# Side-chain substitutions in a minibinder against holo-[acyl-carrier-protein] synthase

The target was holo-[acyl-carrier-protein] synthase from Pseudomonadota, the enzyme that transfers phosphopantetheine from coenzyme A to acyl carrier protein.

Target sequence: MIYAIGHDIVENRRIEHMLSRYGNRSLSRILTPLELELLEKRSDKIKFVAKRFAAKEAFAKACGTGLREPVLLSNISILNDELGKPFFKLAKILDEWLLTRGILRCHLSLSDERSLSSAIVIFES

The site was largely helical and rich in arginine, with some hydrophobic and acidic side chains and contributions from a strand and a loop. The binder was a 64-residue miniprotein with three helices.

Starting binder sequence: DNSEYPLRVASRYIAAIFDEDDEKDQKYINKFREKIEAAIEELGEDFTEDTAIAIADAVFDEYQ

Predicted structure:
Amino acid sequence: MIYAIGHDIVENRRIEHMLSRYGNRSLSRILTPLELELLEKRSDKIKFVAKRFAAKEAFAKACGTGLREPVLLSNISILNDELGKPFFKLAKILDEWLLTRGILRCHLSLSDERSLSSAIVIFES
Amino acid sequence: DNSEYPLRVASRYIAAIFDEDDEKDQKYINKFREKIEAAIEELGEDFTEDTAIAIADAVFDEYQ
């Protein structure tokens, strides 16, 4: 059964501004250490960051809390499987928190266009 | 309707720039929230994400 849905769209130029203005401060706040390792292998760094920021925002919308403890950027990683499909890897505290709310599965879909990155998150109970 | 949009945008930039667990950053987060609330009251529907970015930049300049 669908428990919740979150959707977010991010303008790529705003990520570019944020990284240009705030540098590693913003980069290391948006991305987990695991994601920073993945970033090193990407040719389009702005889209990589923008899609992940959109995904984490969509996640927070699906939670209904916004980005507040335990739903924090640092507790959410987006990794890829062998086929390149994105999926969430969550900190233990966040996994447990979702379980207490009856959320059993999290689904993620990412898309990007020339100027936009978007994410859809579906929670199942 | 649009009342949640400005607050959600503000939370986005707080999370991306400041650490809510850091005592020094908490001071600047409070300044940012105050300025966002004032901008919402002043601009209403004219509040945009660019408004929030400009406020974040100004607060960060004080942080430096």
């Amino acid at each position: 059964m669908i428990y919740a849905i979150g959707h977010d769209i991010v303008e790529n130029r705003r990520i570019e501004h944020m990284l240009s203005r705030y540098g590693n401060r913003s980069l290391s706040r948006i991305l987990t250490p695991l994601e920073l390792e993945l970033l090193e292998k990407r040719s389009d760094k702005i889209k990589f960051v923008a899609k992940r920021f959109a995904a984490k925002e969509a996640f927070a919308k699906a939670c209904g809390t916004g980005l507040r403890e335990p739903v924090l950027l640092s507790n959410i990683s987006i990794l890829n499987d062998e086929l390149g499909k994105p999926f969430f890897k969550l900190a233990k505290i966040l996994d447990e928190w979702l379980l207490t709310r009856g959320i059993l599965r999290c689904h993620l879909s990412l898309s990007d266009e020339r100027s936009l990155s978007s994410a859809i998150v579906i929670f199942e109970s | 309707d649009n009342s949640e949009y400005p607050l959600r945008v503000a939370s986005r930039y707080i999370a991306a720039i400041f650490d809510e667990d850091d005592e020094k950053d908490q001071k600047y987060i409070n300044k940012f929230r105050e300025k966002i609330e004032a901008a919402i009251e002043e601009l209403g529907e004219d509040f945009t994400e660019d408004t929030a970015i400009a406020i974040a930049d100004a607060v960060f300049d004080e942080y430096q």

In the starting model, binder helix 1 lay against target M18, I30 and F53, and its R12 paired with target D8 and E57. Helix 3 ran along target R13, R14, H17, R21, Y22 and R25, while helix 2 also reached R25.

All structures here were computed, and every change in binding is a prediction rather than a measurement. Each candidate carried one substitution and was compared with the baseline, the best design up to that point.

## D50W

Binder D50, in helix 3, formed salt bridges with target R13 and R14. Replacing it with tryptophan was predicted to impair binding, and the starting design remained the baseline.

The indole lay against target R13, R14 and H17 and hydrogen-bonded to E11. Elsewhere, binder R12 lost its salt bridge to target E57, and binder F60 and Y63 lost interactions with target R25. The new packing probably could not repay the loss of a negative charge beside the arginines, and the bulky ring may have shifted the binder.

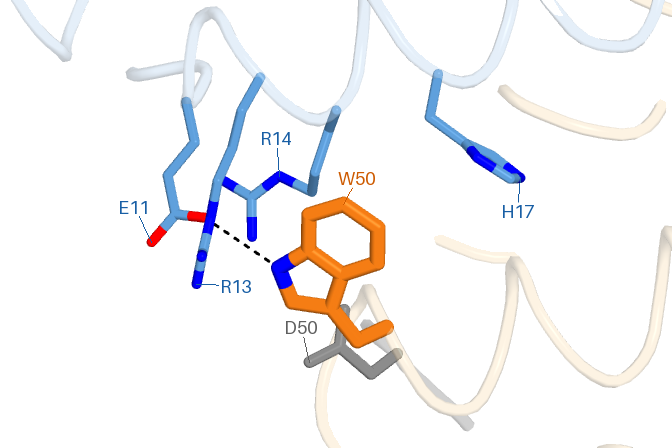
D50W with target E11, R13, R14 and H17, showing the old side chain in gray, the new one in orange and the target's residues in blue. Only one of the repeated predictions is pictured each time, with dashes for its possible hydrogen bonds; a bond that most other predictions lack is treated as absent in the text.

## E49Q

The neighboring binder residue, E49, rested against target R14 and made a salt bridge with it. With glutamine here, the predicted effect was negative, so the substitution was dropped.

Q49 still lay against R14 and hydrogen-bonded to it, but binder I53 no longer touched target H17. Glutamine is nearly the same shape as glutamate, which suggests that the missing charge was the cost in this baseline.

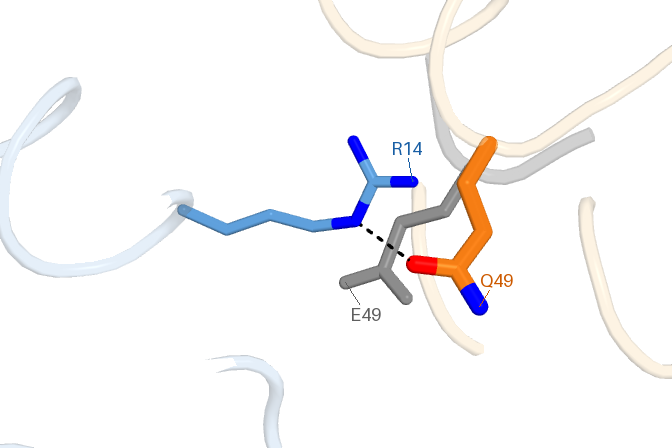
E49Q beside target R14.

## D57L

Binder D57, farther along helix 3, hydrogen-bonded to target H17 and Y22 and lay against R21, with which it formed a salt bridge. Leucine in its place was predicted to destabilize the complex severely and was not kept.

The candidate could not be placed reliably on the target, so its contacts could not be read. Leucine branches much as aspartate does but offers neither charge nor side-chain hydrogen bonds, and it probably left this polar cluster without a partner.

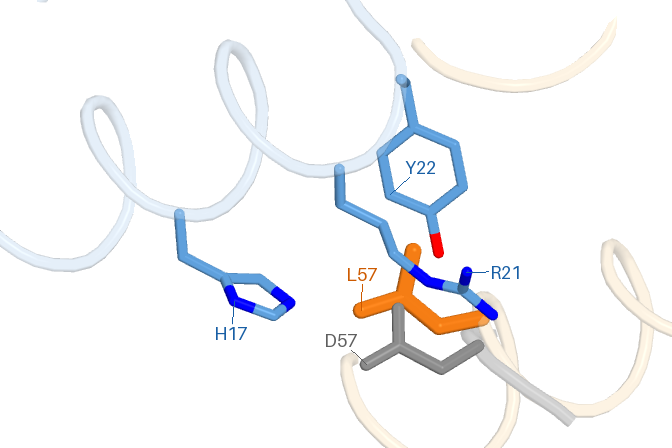
D57L superposed on the earlier design's pose, with target H17, R21 and Y22.

## F60L

The ring of binder F60, also in helix 3, sat against target Y22 and R25. The change to leucine was predicted to be highly damaging, and phenylalanine stayed.

No trustworthy binding arrangement emerged. Since leucine is also hydrophobic, the likely requirement was the size and flat face of the ring, which suit both a tyrosine and an arginine as neighbors.

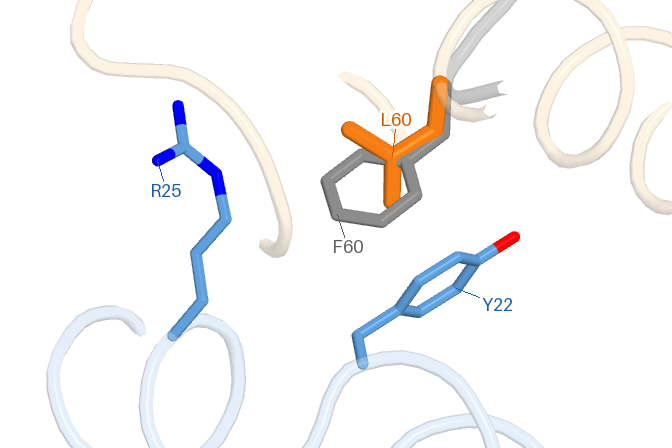
F60L with target Y22 and R25.

## I53V

Binder I53, in helix 3, packed against target R14 and H17. Valine, shorter by one methylene group, was predicted to improve binding, and this candidate became the baseline.

V53 touched the same target residues, while binder R8 moved off target K61 and binder A16 lost contact with target F53. The smaller side chain may have let the helix settle more comfortably, and parting R8 from a like-charged lysine may have helped, although the contacts did not establish either explanation.

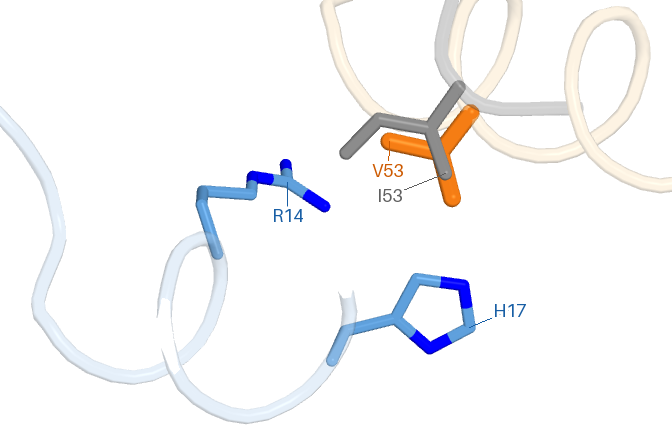
I53V with target R14 and H17.

## D25A

From helix 2, binder D25 made a salt bridge with target R25. For alanine, the predicted effect was strongly negative, and the I53V baseline stood.

The modelling gave no dependable pose. Target R25 was also contacted by binder F60 and Y63, so the aspartate plausibly balanced its charge and held it in place against those rings. A methyl group could do neither.

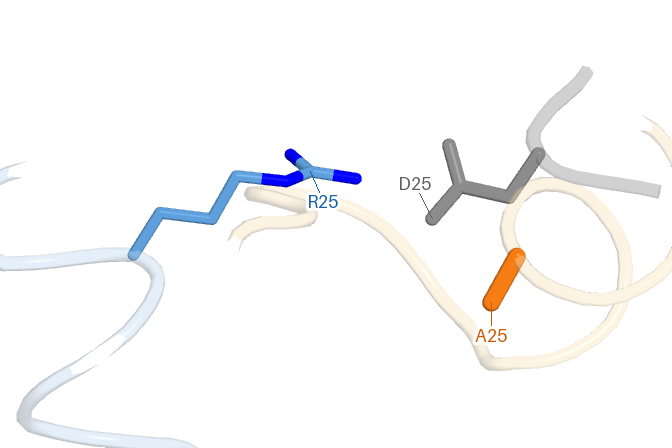
D25A overlaid on the earlier design's pose, with target R25.

## D61S

Binder D61, near the end of helix 3, was salt-bridged to target R21. Serine was predicted to be tolerated, with essentially no change in binding, and the baseline kept its aspartate.

S61 only grazed R21. Binder D19 gained contact with target R29, and a backbone hydrogen bond between binder A56 and target Y22 disappeared. The salt bridge was probably dispensable because binder D57 was available to pair with the same arginine.

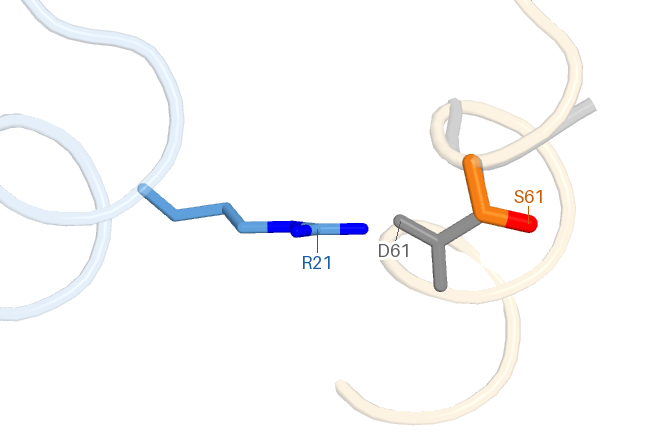
D61S beside target R21.

## A16Q

Binder A16, in helix 1, nestled against target M18 and I30 and made a backbone hydrogen bond with S26. Glutamine was predicted to destabilize the complex and was not carried forward.

Q16 retained those contacts and reached target F53. Binder Y13 gained contact with target Y22, whereas binder A56 lost its backbone hydrogen bond to that tyrosine. Despite the added packing, a longer, polar side chain was probably a poor fit in this hydrophobic recess, where its amide would be costly to bury.

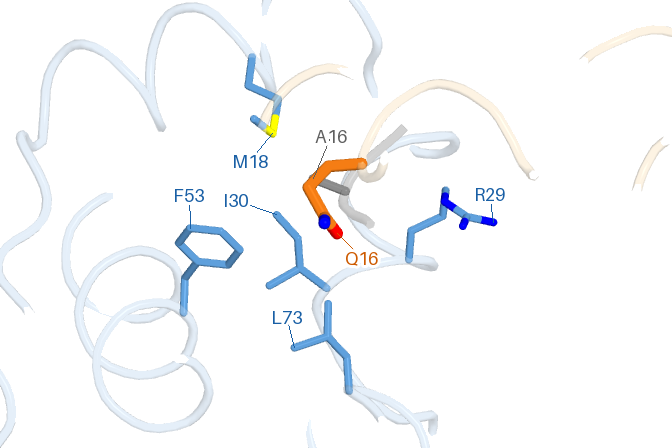
A16Q with target M18, R29, I30, F53 and L73.

## D50F

This candidate put phenylalanine at binder D50, the salt-bridge partner of target R13 and R14. It was predicted to impair binding greatly, leaving the baseline unchanged.

How the candidate would sit on the target was uncertain. Both aromatic substitutions at this position removed a charge and added bulk, pointing to a preference for a small acid. Phenylalanine also lacks the hydrogen-bond donor of tryptophan, though the two were tried on different baselines.

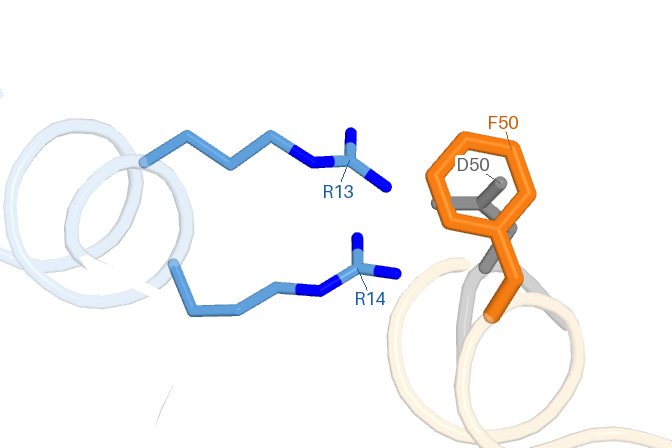
D50F placed on the earlier design's pose, with target R13 and R14.

## S11Q

Binder S11 lay in helix 1 and had no persistent contact with the target. Glutamine was predicted to be advantageous, and it joined I53V in the baseline.

Q11 made no lasting contact either, so the interface did not explain the gain. Glutamine favors helices more than serine does and may have steadied the segment carrying binder R12 and Y13.

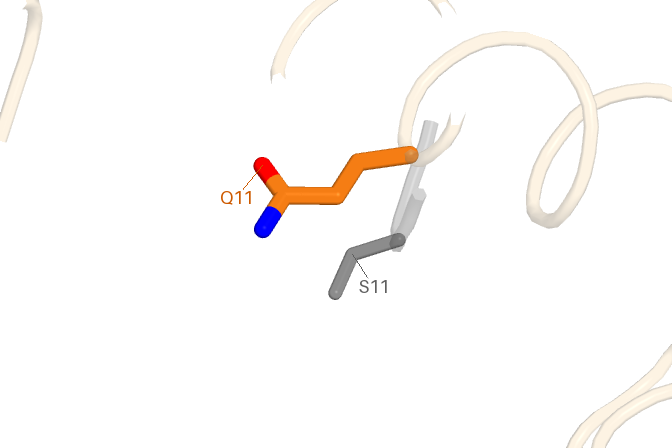
S11Q, with no target residue near enough to be drawn.

## L7K

Binder L7, a turn earlier in helix 1, likewise did not engage the target consistently. A lysine here was predicted to be very damaging, and the leucine was retained.

The complex could not be modelled with confidence, and no lost target contact accounted for that. The leucine may have supported the binder's own fold, or the added positive charge may have been unwelcome near such a basic site.

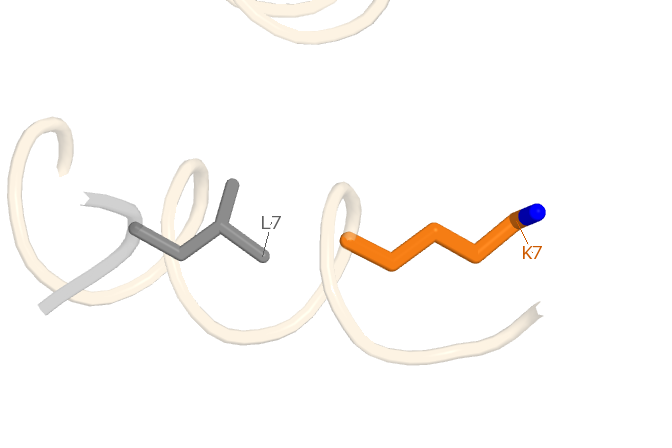
L7K superposed on the earlier design's pose, with no target residue close enough to show.

## Y63W

Near the binder's C terminus, Y63 lay against target R25 and hydrogen-bonded to it. Tryptophan was predicted to destabilize the complex markedly and was rejected.

W63 rested against target R29 instead, with the R25 interactions gone. The larger ring, lacking the tyrosine hydroxyl, probably could not reproduce the original fit, so being aromatic did not appear to be enough.

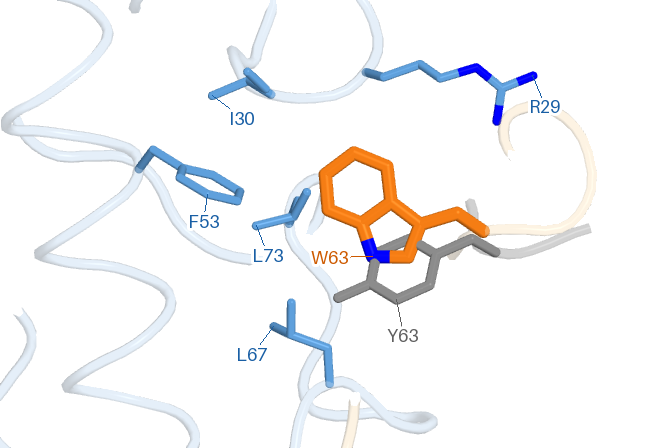
Y63W with target R29, I30, F53, L67 and L73, the old binder having been laid onto the new pose.

## Y13D

In this baseline, binder Y13 in helix 1 packed against target R14, H17, M18 and Y22 and hydrogen-bonded to H17. The predicted effect of aspartate was large and negative, so the tyrosine remained.

No convincing pose was found. An acid might seem suited to this basic site, but aspartate is too short to fill the ring's space and would bring a charge close to target M18. The position probably needed broad packing more than charge.

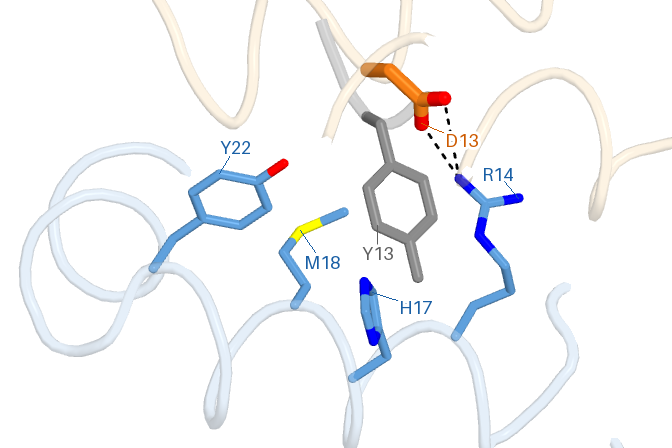
Y13D with target R14, H17, M18 and Y22.

## N2V

Binder N2, in the N-terminal loop, had no regular partner on the target. Changing it to valine was predicted to stabilize the complex, and the baseline now carried N2V, S11Q and I53V.

V2 also made no consistent target contact. Binder Y5 gained a hydrogen bond to target R14, while binder E49 lost its packing and salt bridge with that arginine and binder V53 left target H17. The benefit was presumably indirect, perhaps a repositioning of the N terminus that let Y5 take over at R14.

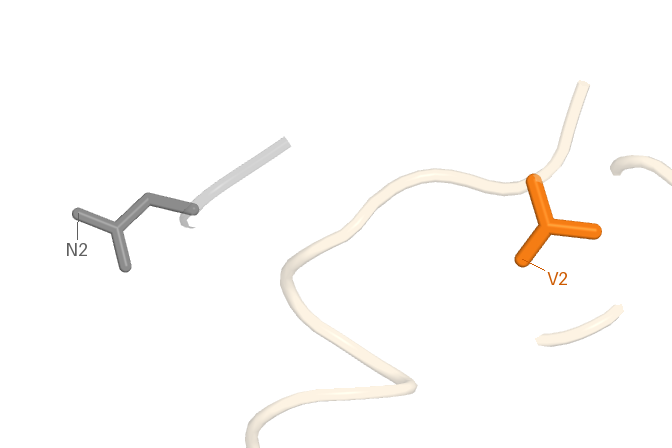
N2V, with the old binder laid onto the new pose and no target residue near enough to be drawn.

## L43Y

Binder L43, in helix 2, made no sustained contact with the target. Tyrosine was predicted to impair binding and was not adopted.

Y43 did not engage the target either, but binder A15 lost contact with target F53. The larger side chain may have disturbed packing among the binder's helices, with an effect that spread to helix 1.

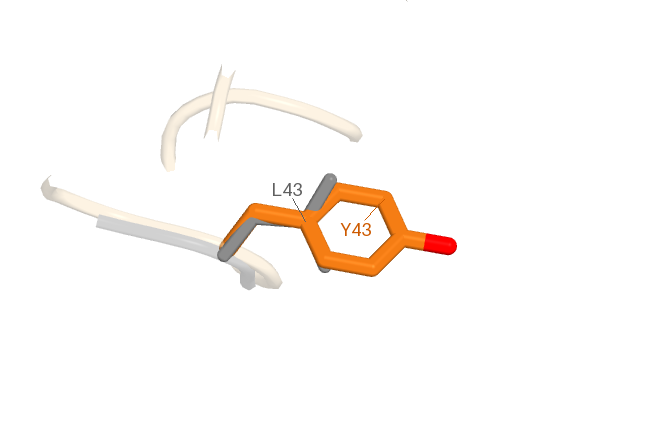
L43Y, with no target residue close enough to show.

## I14A

Binder I14 sat among the interface residues of helix 1 without a stable target contact of its own. Trimming it to alanine was predicted to be severely damaging, and the baseline held.

A14 had no steady partner on the target, yet the interface rearranged. Binder Y5 lost its hydrogen bonds to target E11 and R14, and binder R12 left target M18 and packed against E57. Binder R8 gained a salt bridge to E57, while binder E49 approached the like-charged target E11. The isoleucine probably braced helix 1 from within the binder.

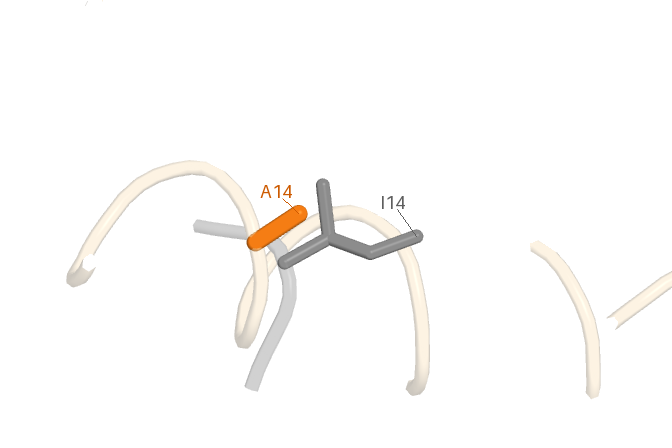
I14A, with no target residue within drawing range.

## The final design and what the target favored

The best design combined N2V, S11Q and I53V. It was predicted to bind far better than the starting design, and its interface was modelled with confidence.

Final binder sequence: DVSEYPLRVAQRYIAAIFDEDDEKDQKYINKFREKIEAAIEELGEDFTEDTAVAIADAVFDEYQ

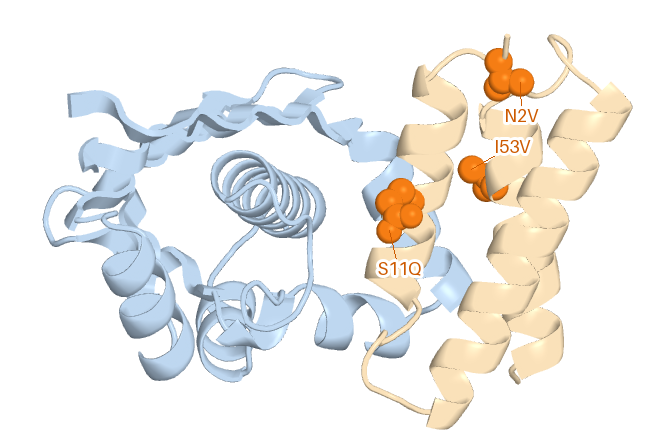
The whole final complex, with the target in pale blue, the binder in pale orange and the side chains that differ from the start as orange spheres.

The predictions favored acids at binder D25, facing target R25, and at D57, among target H17, R21 and Y22. The charge at binder D61 was dispensable. Acids were also preferred at binder E49 and D50 when tested, although neither held a steady target contact in the final model.

Packing favored tyrosine at binder position 13, across target R14, H17, M18 and Y22, with phenylalanine at 60 and tyrosine at 63 against target R25. Small nonpolar residues were preferred at binder position 16, beside target M18, I30 and F53, and at 53, where valine outdid isoleucine. Binder R12, paired with target D8 and E57, and Y5, hydrogen-bonded to target E11 and R14, also carried the final interface but were never substituted.

Away from the target, the predictions favored valine at binder position 2, glutamine at 11, and keeping the aliphatic L7, I14 and L43, which probably supported the fold. They argued against trading the central acids for nonpolar groups, resizing the interface rings, or adding bulk merely to gain contacts.